# Recognition of a DUF2849 domain-containing protein by a nanobody

The target was a DUF2849 domain-containing protein from Alphaproteobacteria.

Target sequence: MARAFRPVVLTANDLVEGDVVWWTGTVWSRDVAEAAVFETPEAAEAAEAALNTPEHAACTVGIVRVEVEMRDGAPFPTLRREQIRAERRPTFDYLPTSKVSEAA

Starting nanobody, numbered sequentially along its chain: QVQLQESGGGLVQPGGSLRLSCAASGFTLNDRITRWYRQAPGEEREFVAFISRGDRPINYADSVKGRFTISRDNGKNTLYLQMNSLKPEDTAVYFCVARDSYYRESWGQGTQVTVSS

Here is the predicted structure of the unmutated complex.
């Protein structure tokens, strides 16, 4: 079975807080499920090059491509190391936790 | 009080259409990742559709692509699932789900969709 190019997303760390972030195509998000998915090497390279600017270098470090597969409609990293990175909690509490309900 | 309330389910013939609504209260739906799931009796819960917070993307399970459309009306704080060309296999309880940045999920109570001749 021939291997096809697998989709990728772009990840980095927030420069100030060190939080893992994922590029949505317009902003950095702390949730990988919001990441823009690049289906070709050319699209991934263009997006990475577009982020190589002073304003992005002032807020993020270590921009890299991460291979993903789709789970429940959203990107999911295929490598365990990146899955662990995606599961890290934000450094600061941006949403009240007491307002969230979970199903069993 | 944080709640999701589904509505719009019912009995419909094969080939028919329904629009499900999921009204959110106590939080802003556009600040959350949202999904529809469904569950038929005796089966595991199945992913149906996904919509991200601000910008797209939108994604669907293969079994519903081309027939179902997820959307969100931020002015009404409501998530929708437009279901066309319904099949008996679509019979299930449909749930909307919202997830915040701390991976905490809020679930609705579910709405029954029955597709039968």
């Amino acid at each position: 079975m021939a291997r096809a190019f697998r989709p990728v997303v772009l990840t980095a760390n927030d420069l100030v807080e060190g939080d893992v972030v994922w590029w949505t195509g317009t902003v950095w998000s702390r949730d990988v499920a919001e990441a823009a998915v690049f289906e070709t090497p050319e699209a991934a390279e263009a997006a990475e090059a577009a982020l190589n600017t002073p304003e992005h270098a002032a807020c993020t470090v270590g921009i890299v491509r991460v291979e993903v597969e789709m789970r429940d409609g959203a990107p999911f990293p295929t490598l365990r190391r990146e899955q662990i990175r995606a599961e890290r909690r934000p450094t600061f509490d941006y949403l009240p936790t007491s307002k969230v309900s979970e199903a069993a | 009080q944080v709640q999701l309330q589904e509505s719009g389910g019912g009995l419909v013939q094969p080939g028919g259409s329904l629009r499900l609504s999921c009204a959110a209260s106590g939080f802003t739906l556009n600040d959350r990742i949202t999904r529809w799931y469904r569950q038929a009796p005796g089966e595991e819960r199945e992913f149906v559709a996904f919509i991200s917070r601000g910008d797209r993307p939108i994604n669907y399970a293969d079994s519903v692509k081309g027939r179902f459309t997820i959307s969100r009306d931020n002015g009404k704080n409501t998530l929708y699932l437009q279901m066309n060309s319904l099949k008996p296999e679509d019979t299930a309880v449909y749930f909307c789900v919202a997830r915040d940045s701390y991976y905490r999920e809020s679930w609705g109570q579910g709405t029954q969709v029955t597709v039968s001749s």

All structures and changes in binding described here were computed predictions, and none was checked by experiment.

## Around target E34, D72 and G73

The first candidate, S52R/R104K, was predicted to be damaging relative to the starting design. Binder S52 in CDR2 had only grazed target E34, and R104 in CDR3 had no lasting contact. The mutant could not be placed reliably on the target. An arginine near a glutamate might seem attractive, but there may have been too little room for it, and the effects of the two mutations could not be separated.

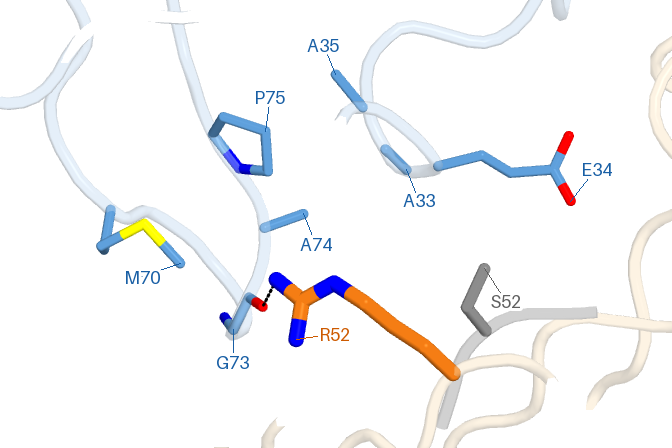
S52R near target A33, E34 and G73, with the old side chain in gray, the new one in orange and target residues in blue. In every panel, a dashed line is a polar contact in that particular model; some don't hold up in repeat predictions, and the text doesn't count them.

N59L/R104H, also made from the starting design, was predicted to be severely damaging. Binder N59 in CDR2 had rested against target G73 and hydrogen-bonded to its backbone. A leucine side chain cannot form that bond, which offered a plausible cause, although no dependable complex emerged and R104H may have contributed.

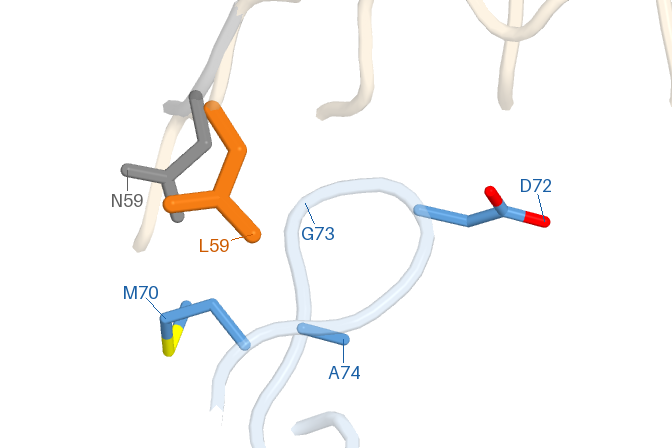
N59L laid onto the earlier design's pose, beside target D72, G73 and A74.

For S52V/S106E, the prediction was strongly damaging. Binder S52 had lain at the edge of target E34, S106 in CDR3 had no regular partner, and the mutant's position was uncertain. Branched, nonpolar valine may have fitted poorly beside the glutamate, or the added negative charge may have suited this acidic target badly.

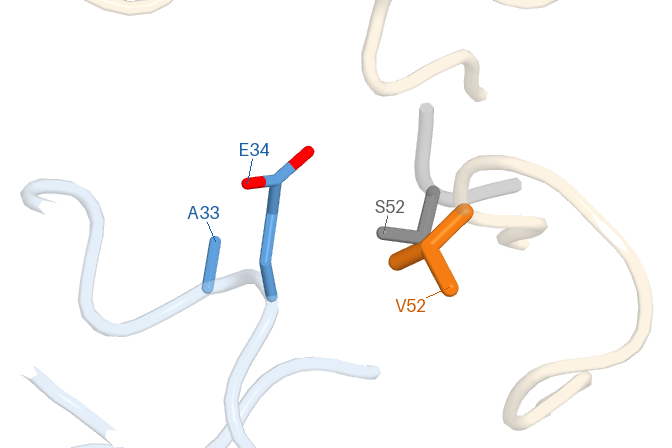
S52V beside target A33 and E34.

The single CDR1 mutation R35H was predicted to be highly damaging. The arginine had lain along target D72 and donated a hydrogen bond to its backbone, whereas histidine gave no convincing bound arrangement. The shorter ring probably could not reach that loop in the same way. The starting design remained the best design so far.

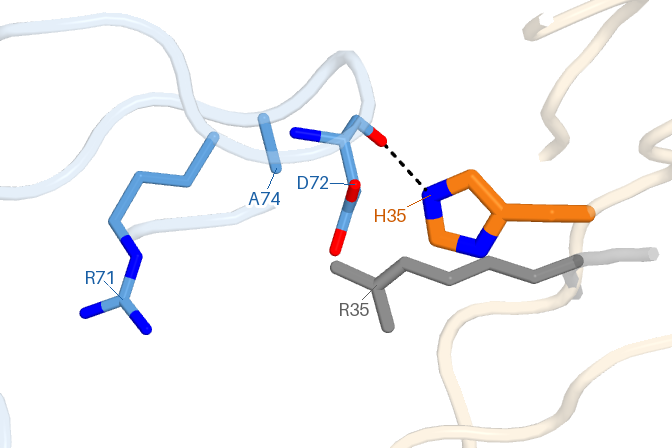
R35H with target R71, D72 and A74.

## The CDR3 margin and the CDR2 face

S101A, in CDR3, was predicted to be tolerated, with essentially no change. Neither serine nor alanine engaged the target consistently, so the hydroxyl appeared dispensable in this setting. The mutation was not kept.

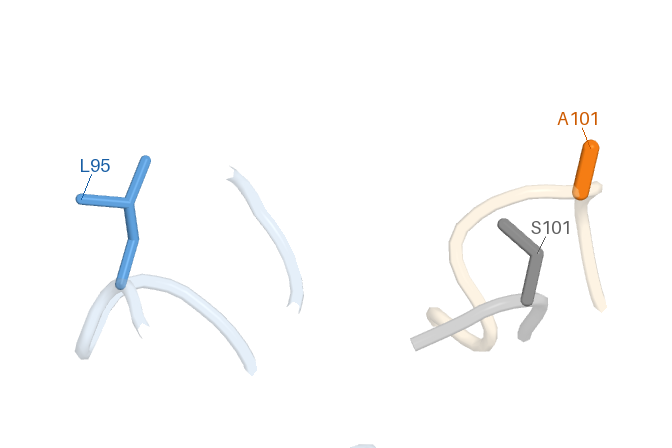
S101A near target L95.

In CDR2, P57Q was predicted to be advantageous. Proline had made no persistent contact, while glutamine hydrogen-bonded to the backbone of target T24 and leaned against E34. The nanobody shifted, and its R53 and R56 gained hydrogen bonds to target S29 and T26, respectively. The benefit may have come both from the new amide and from freeing a backbone that proline had constrained. This candidate became the best design so far.

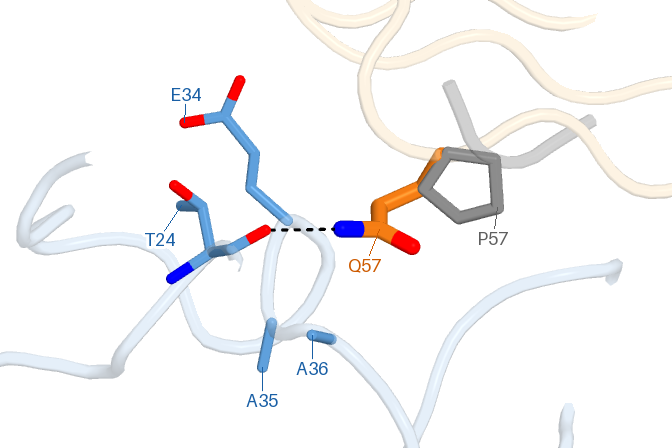
P57Q among target T24, E34, A35 and A36.

Added to that design, F50K was predicted to be severely damaging. The CDR2 phenylalanine had covered target A33, G73 and A74, and with lysine no reliable binding mode was found. Alanine and glycine offer methyl groups and exposed backbone, a surface likely to suit a flat ring better than a flexible, charged chain.

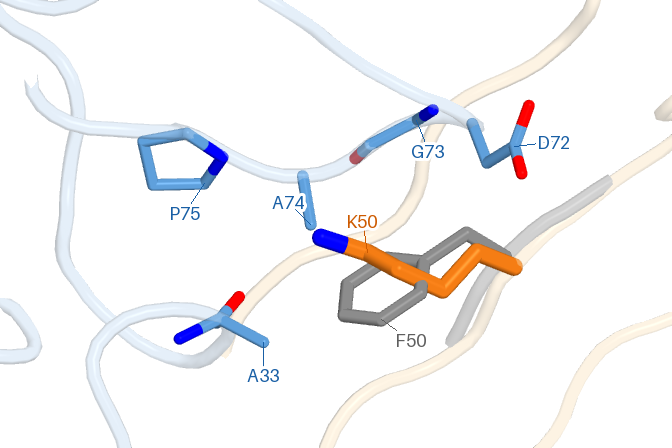
F50K laid onto the earlier design's pose, facing target A33, G73 and A74.

S52K was predicted to do substantial damage. Binder S52 by then sat snugly against target E34, and the lysine variant could not be positioned with confidence. This mutation isolated position 52 and agreed with the earlier arginine and valine candidates: small size seemed to matter more than a charge complementary to the glutamate.

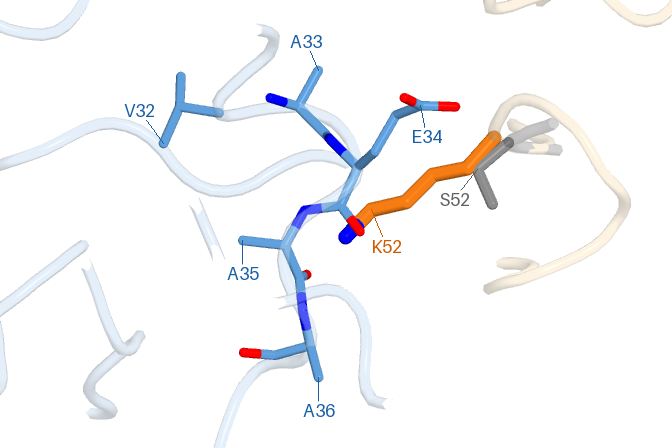
S52K laid onto the earlier design's pose, near target A33, E34 and A35.

The prediction for R56W, also in CDR2, was advantageous. Arginine's hydrogen bond to target T26 gave way to tryptophan contacts with target T24, V27 and E34. As the nanobody moved, its Y102 came against target P90, and its Y103 lost a hydrogen bond to the backbone of target A86. Covering the valine and the nonpolar parts of its neighbours with a broad indole ring apparently outweighed the lost bonds. R56W joined P57Q in the best design so far.

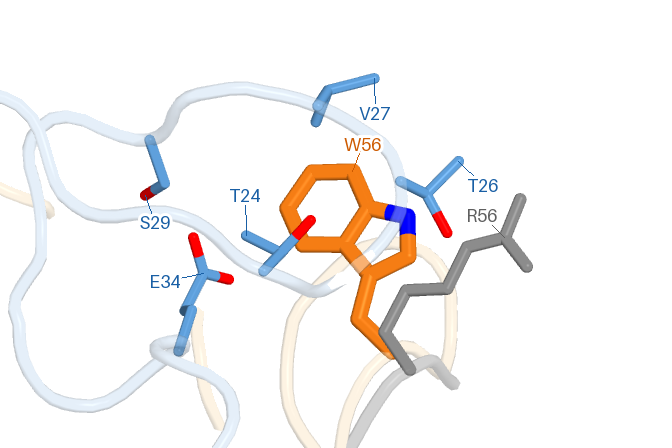
R56W with target T24, T26, V27 and E34, the old binder laid onto the new pose.

Next door, Q57Y was predicted to be strongly damaging. Glutamine had been hydrogen-bonding to the backbones of target T24 and E34 while touching E34 and A35. Tyrosine instead bonded to the backbone of target G73 in a shifted complex, and binder W56 lost its hold on target V27. Binder Y103 met target D31 and regained its bond to A86, without making up the difference. A rigid phenol seemed unable to stand in for an amide that bridged separate stretches of backbone.

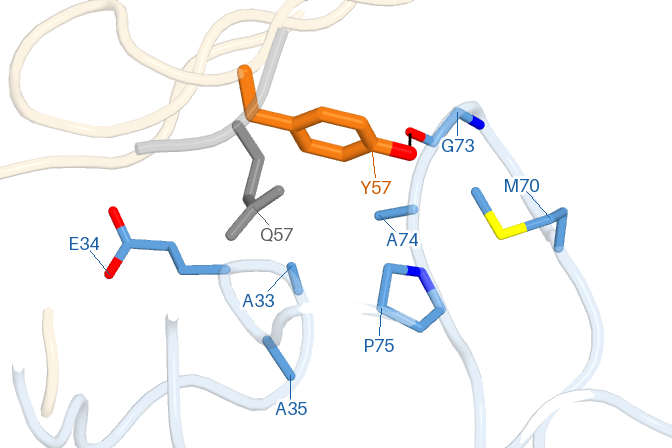
Q57Y near target E34, A35 and G73.

## CDR1 and its neighbours in CDR2

T34N/G54Q was predicted to be advantageous. Neither binder position, 34 in CDR1 or 54 in CDR2, held a stable contact before or after, so direct contacts did not explain the gain. The nanobody did shift on the target, which might reflect altered loop shape. Both mutations were carried forward with R56W/P57Q as the best design so far, though neither could be credited alone.

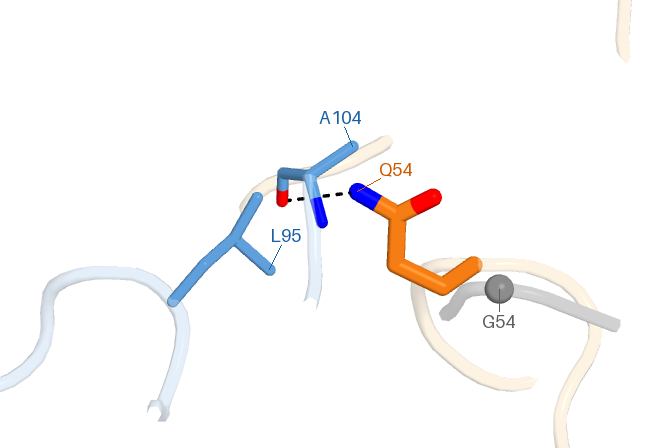
G54Q with target L95 and A104.

Against this design, D31S/R53T was predicted to be damaging. Binder D31 in CDR1 had merely brushed target L95, and serine lost that touch. Binder R53 had done much more, forming a salt bridge with target E34, hydrogen-bonding to S29 and lying against E34 and L95. Threonine stayed against E34, kept the bond from its own backbone and added a side-chain hydrogen bond to that glutamate. This probably compensated only in part for losing arginine's charge and reach.

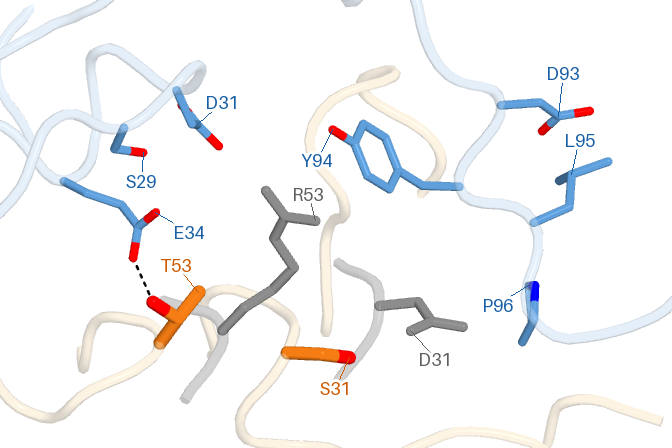
Binder mutations R53T and D31S near target S29, E34 and L95.

R35Y was predicted to be damaging as well. Tyrosine kept neither arginine's contact with target D72 nor its bond to that residue's backbone, and binder F50 came away from target G73 and A74. Elsewhere, binder D31 reached target T97, while binder R53 and S101 formed a salt bridge and a hydrogen bond, respectively, with target D93. Together with R35H, the result suggested that arginine secured the D72 loop in a way that ring side chains could not.

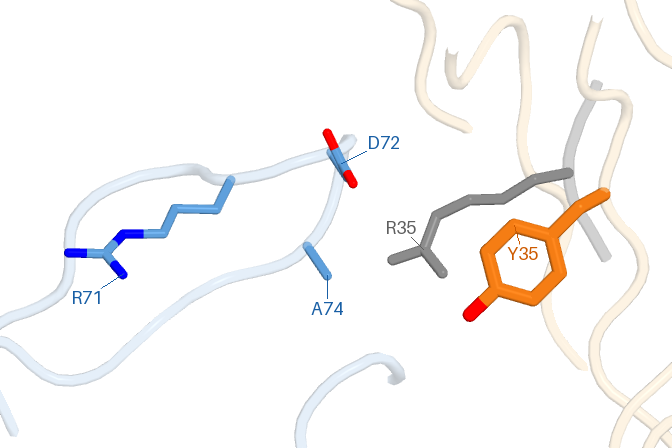
R35Y beside target R71, D72 and A74.

## CDR2 together with CDR3

Heavy damage was predicted for W56G/R99Q. Glycine gave up the tryptophan's contacts with target T24, V27 and E34, and glutamine in CDR3 abolished the salt bridge from binder R99 to target D31. Binder Y103 recovered its bond to the backbone of target A86. Because nonpolar coverage and a charge pair vanished together, their shares of the loss were unknown.

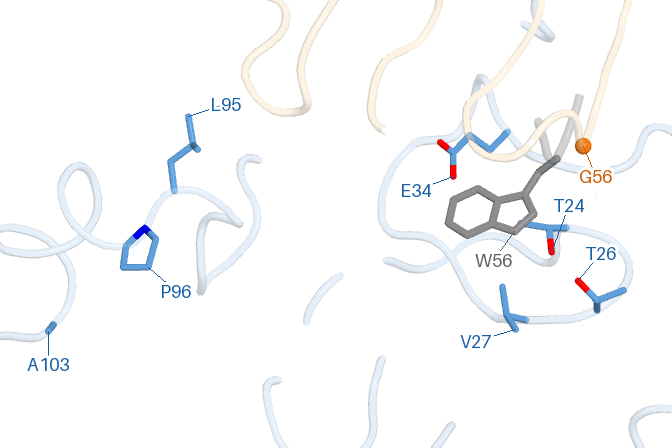
W56G opposite target T24, V27 and E34.

The candidate Q57L/Y103R was predicted to be severely damaging. Leucine could not reproduce glutamine's bonds to the backbones of target T24 and E34, and only skimmed G73 as the nanobody moved. Binder Y103 had been in faint contact with target V32 and A86, whereas arginine lay against target D31 and E87 and bonded to the backbones of A86 and R88. These additions did not rescue the candidate. In light of Q57Y, loss of the amide was the likelier cause.

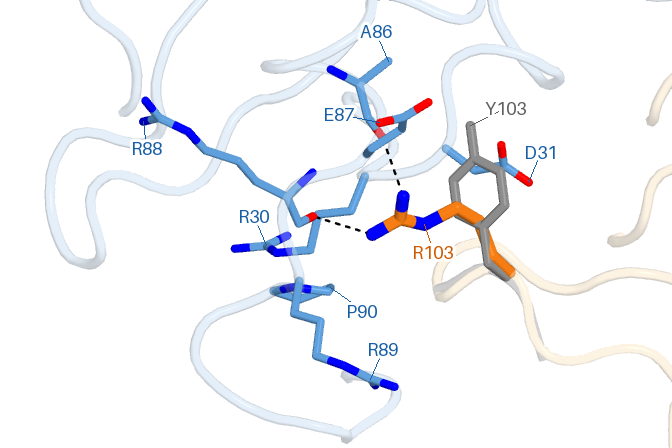
Y103R with target D31, A86, E87 and R88, the old binder laid onto the new pose.

With F50R/S101P, the predicted effect was highly damaging. Arginine remained against target G73 and A74 and hydrogen-bonded to the backbones of A33 and G73. Proline met target L95, where serine had only grazed target D31, P90 and D93. In the shifted complex, however, binder R35 and S52 no longer nestled against target D72 and E34, respectively, and binder N59 lost its bond to G73. As with F50K, a long cation seemed a poor substitute for the ring, although proline may also have distorted CDR3.

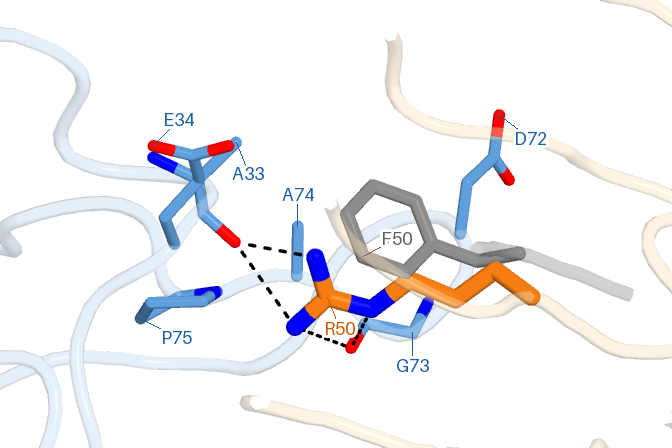
F50R facing target A33, G73 and A74.

R53I, on its own, was predicted to be strongly damaging. Isoleucine still touched target E34 and bonded to it through its own backbone, but the salt bridge and the contacts with target S29 and L95 disappeared. Binder I33 and W56 also lost their close fit to target E34, as did binder Y102 to target D93. The arginine therefore appeared to support the surrounding interface as well as supplying a charge.

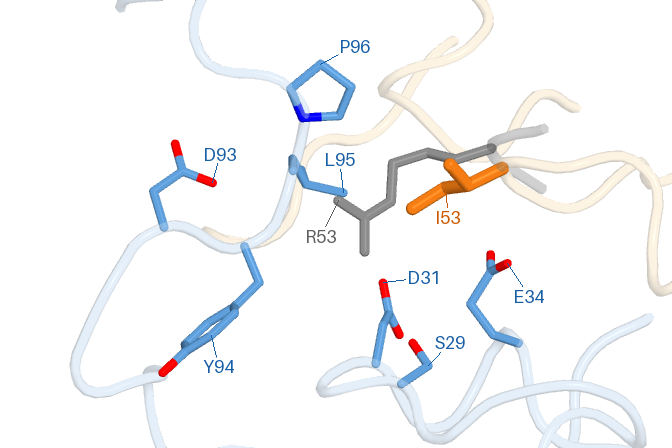
R53I near target S29, E34, D93 and L95.

R53H/Y102H was predicted to be very damaging. H53 retained only the bond from its backbone to target E34. In CDR3, H102 kept tyrosine's contacts with target R89, P90 and D93, exchanging a hydrogen bond to the P90 backbone for bonds to R89 and D93, while binder Y103 gained contact with R89. With that region still engaged, the loss more plausibly arose at position 53, where histidine is shorter than arginine and usually uncharged.

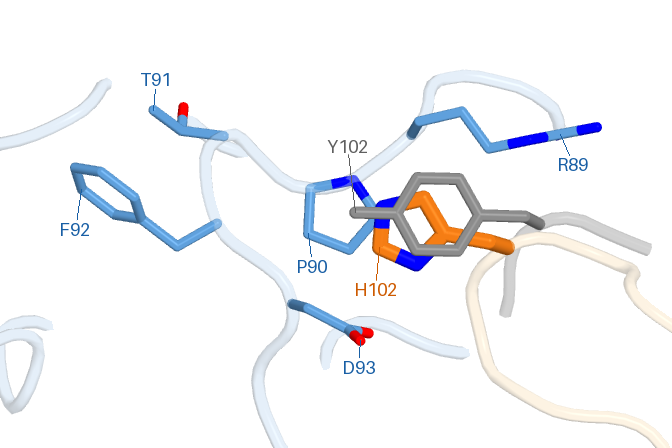
Y102H beside target R89, P90 and D93.

## The assembled interface

The best design overall carried T34N/G54Q/R56W/P57Q. Together these mutations were predicted to be highly advantageous over the starting nanobody, and the interface was modelled with confidence.

Final sequence: QVQLQESGGGLVQPGGSLRLSCAASGFTLNDRINRWYRQAPGEEREFVAFISRQDWQINYADSVKGRFTISRDNGKNTLYLQMNSLKPEDTAVYFCVARDSYYRESWGQGTQVTVSS

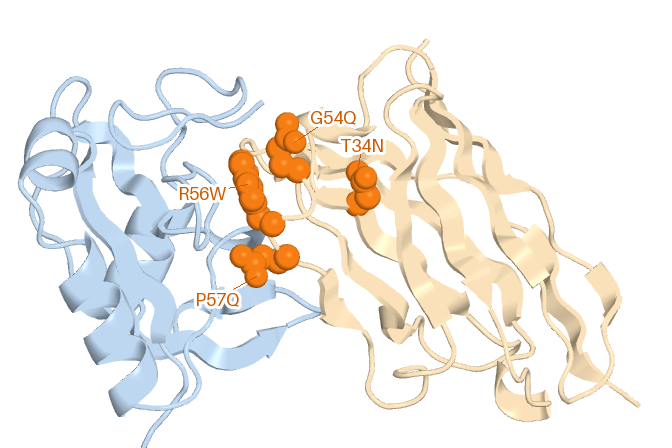
The whole final complex, with the target in pale blue, the binder in pale orange and side chains that differ from the start as orange spheres.

The predictions favored a binder whose CDR2 surrounded target E34, assisted by I33 of CDR1. That meant a small serine at 52, a long, positive arginine at 53, a broad tryptophan at 56 covering target T24 and V27, and a glutamine at 57 bonding to the target backbone. Along target D72 to A74, they favored the aromatic ring of binder F50 and the hydrogen bonds of R35 and probably N59. Framework residues Y37 and F47 also met this stretch but were never varied.

In CDR3, the favored design paired R99 with target D31 and laid Y102 against target R89, P90 and D93, although neither position was tested alone. Binder D100 remained close to the like-charged target D93, a possible liability left unexplored.

The changes to avoid, according to the predictions, were larger side chains at 52, positive charge at 50, rings at 35, shorter uncharged residues at 53, and tyrosine or leucine in place of the amide at 57. Extra CDR3 contacts did not offset such losses in any candidate that gained them.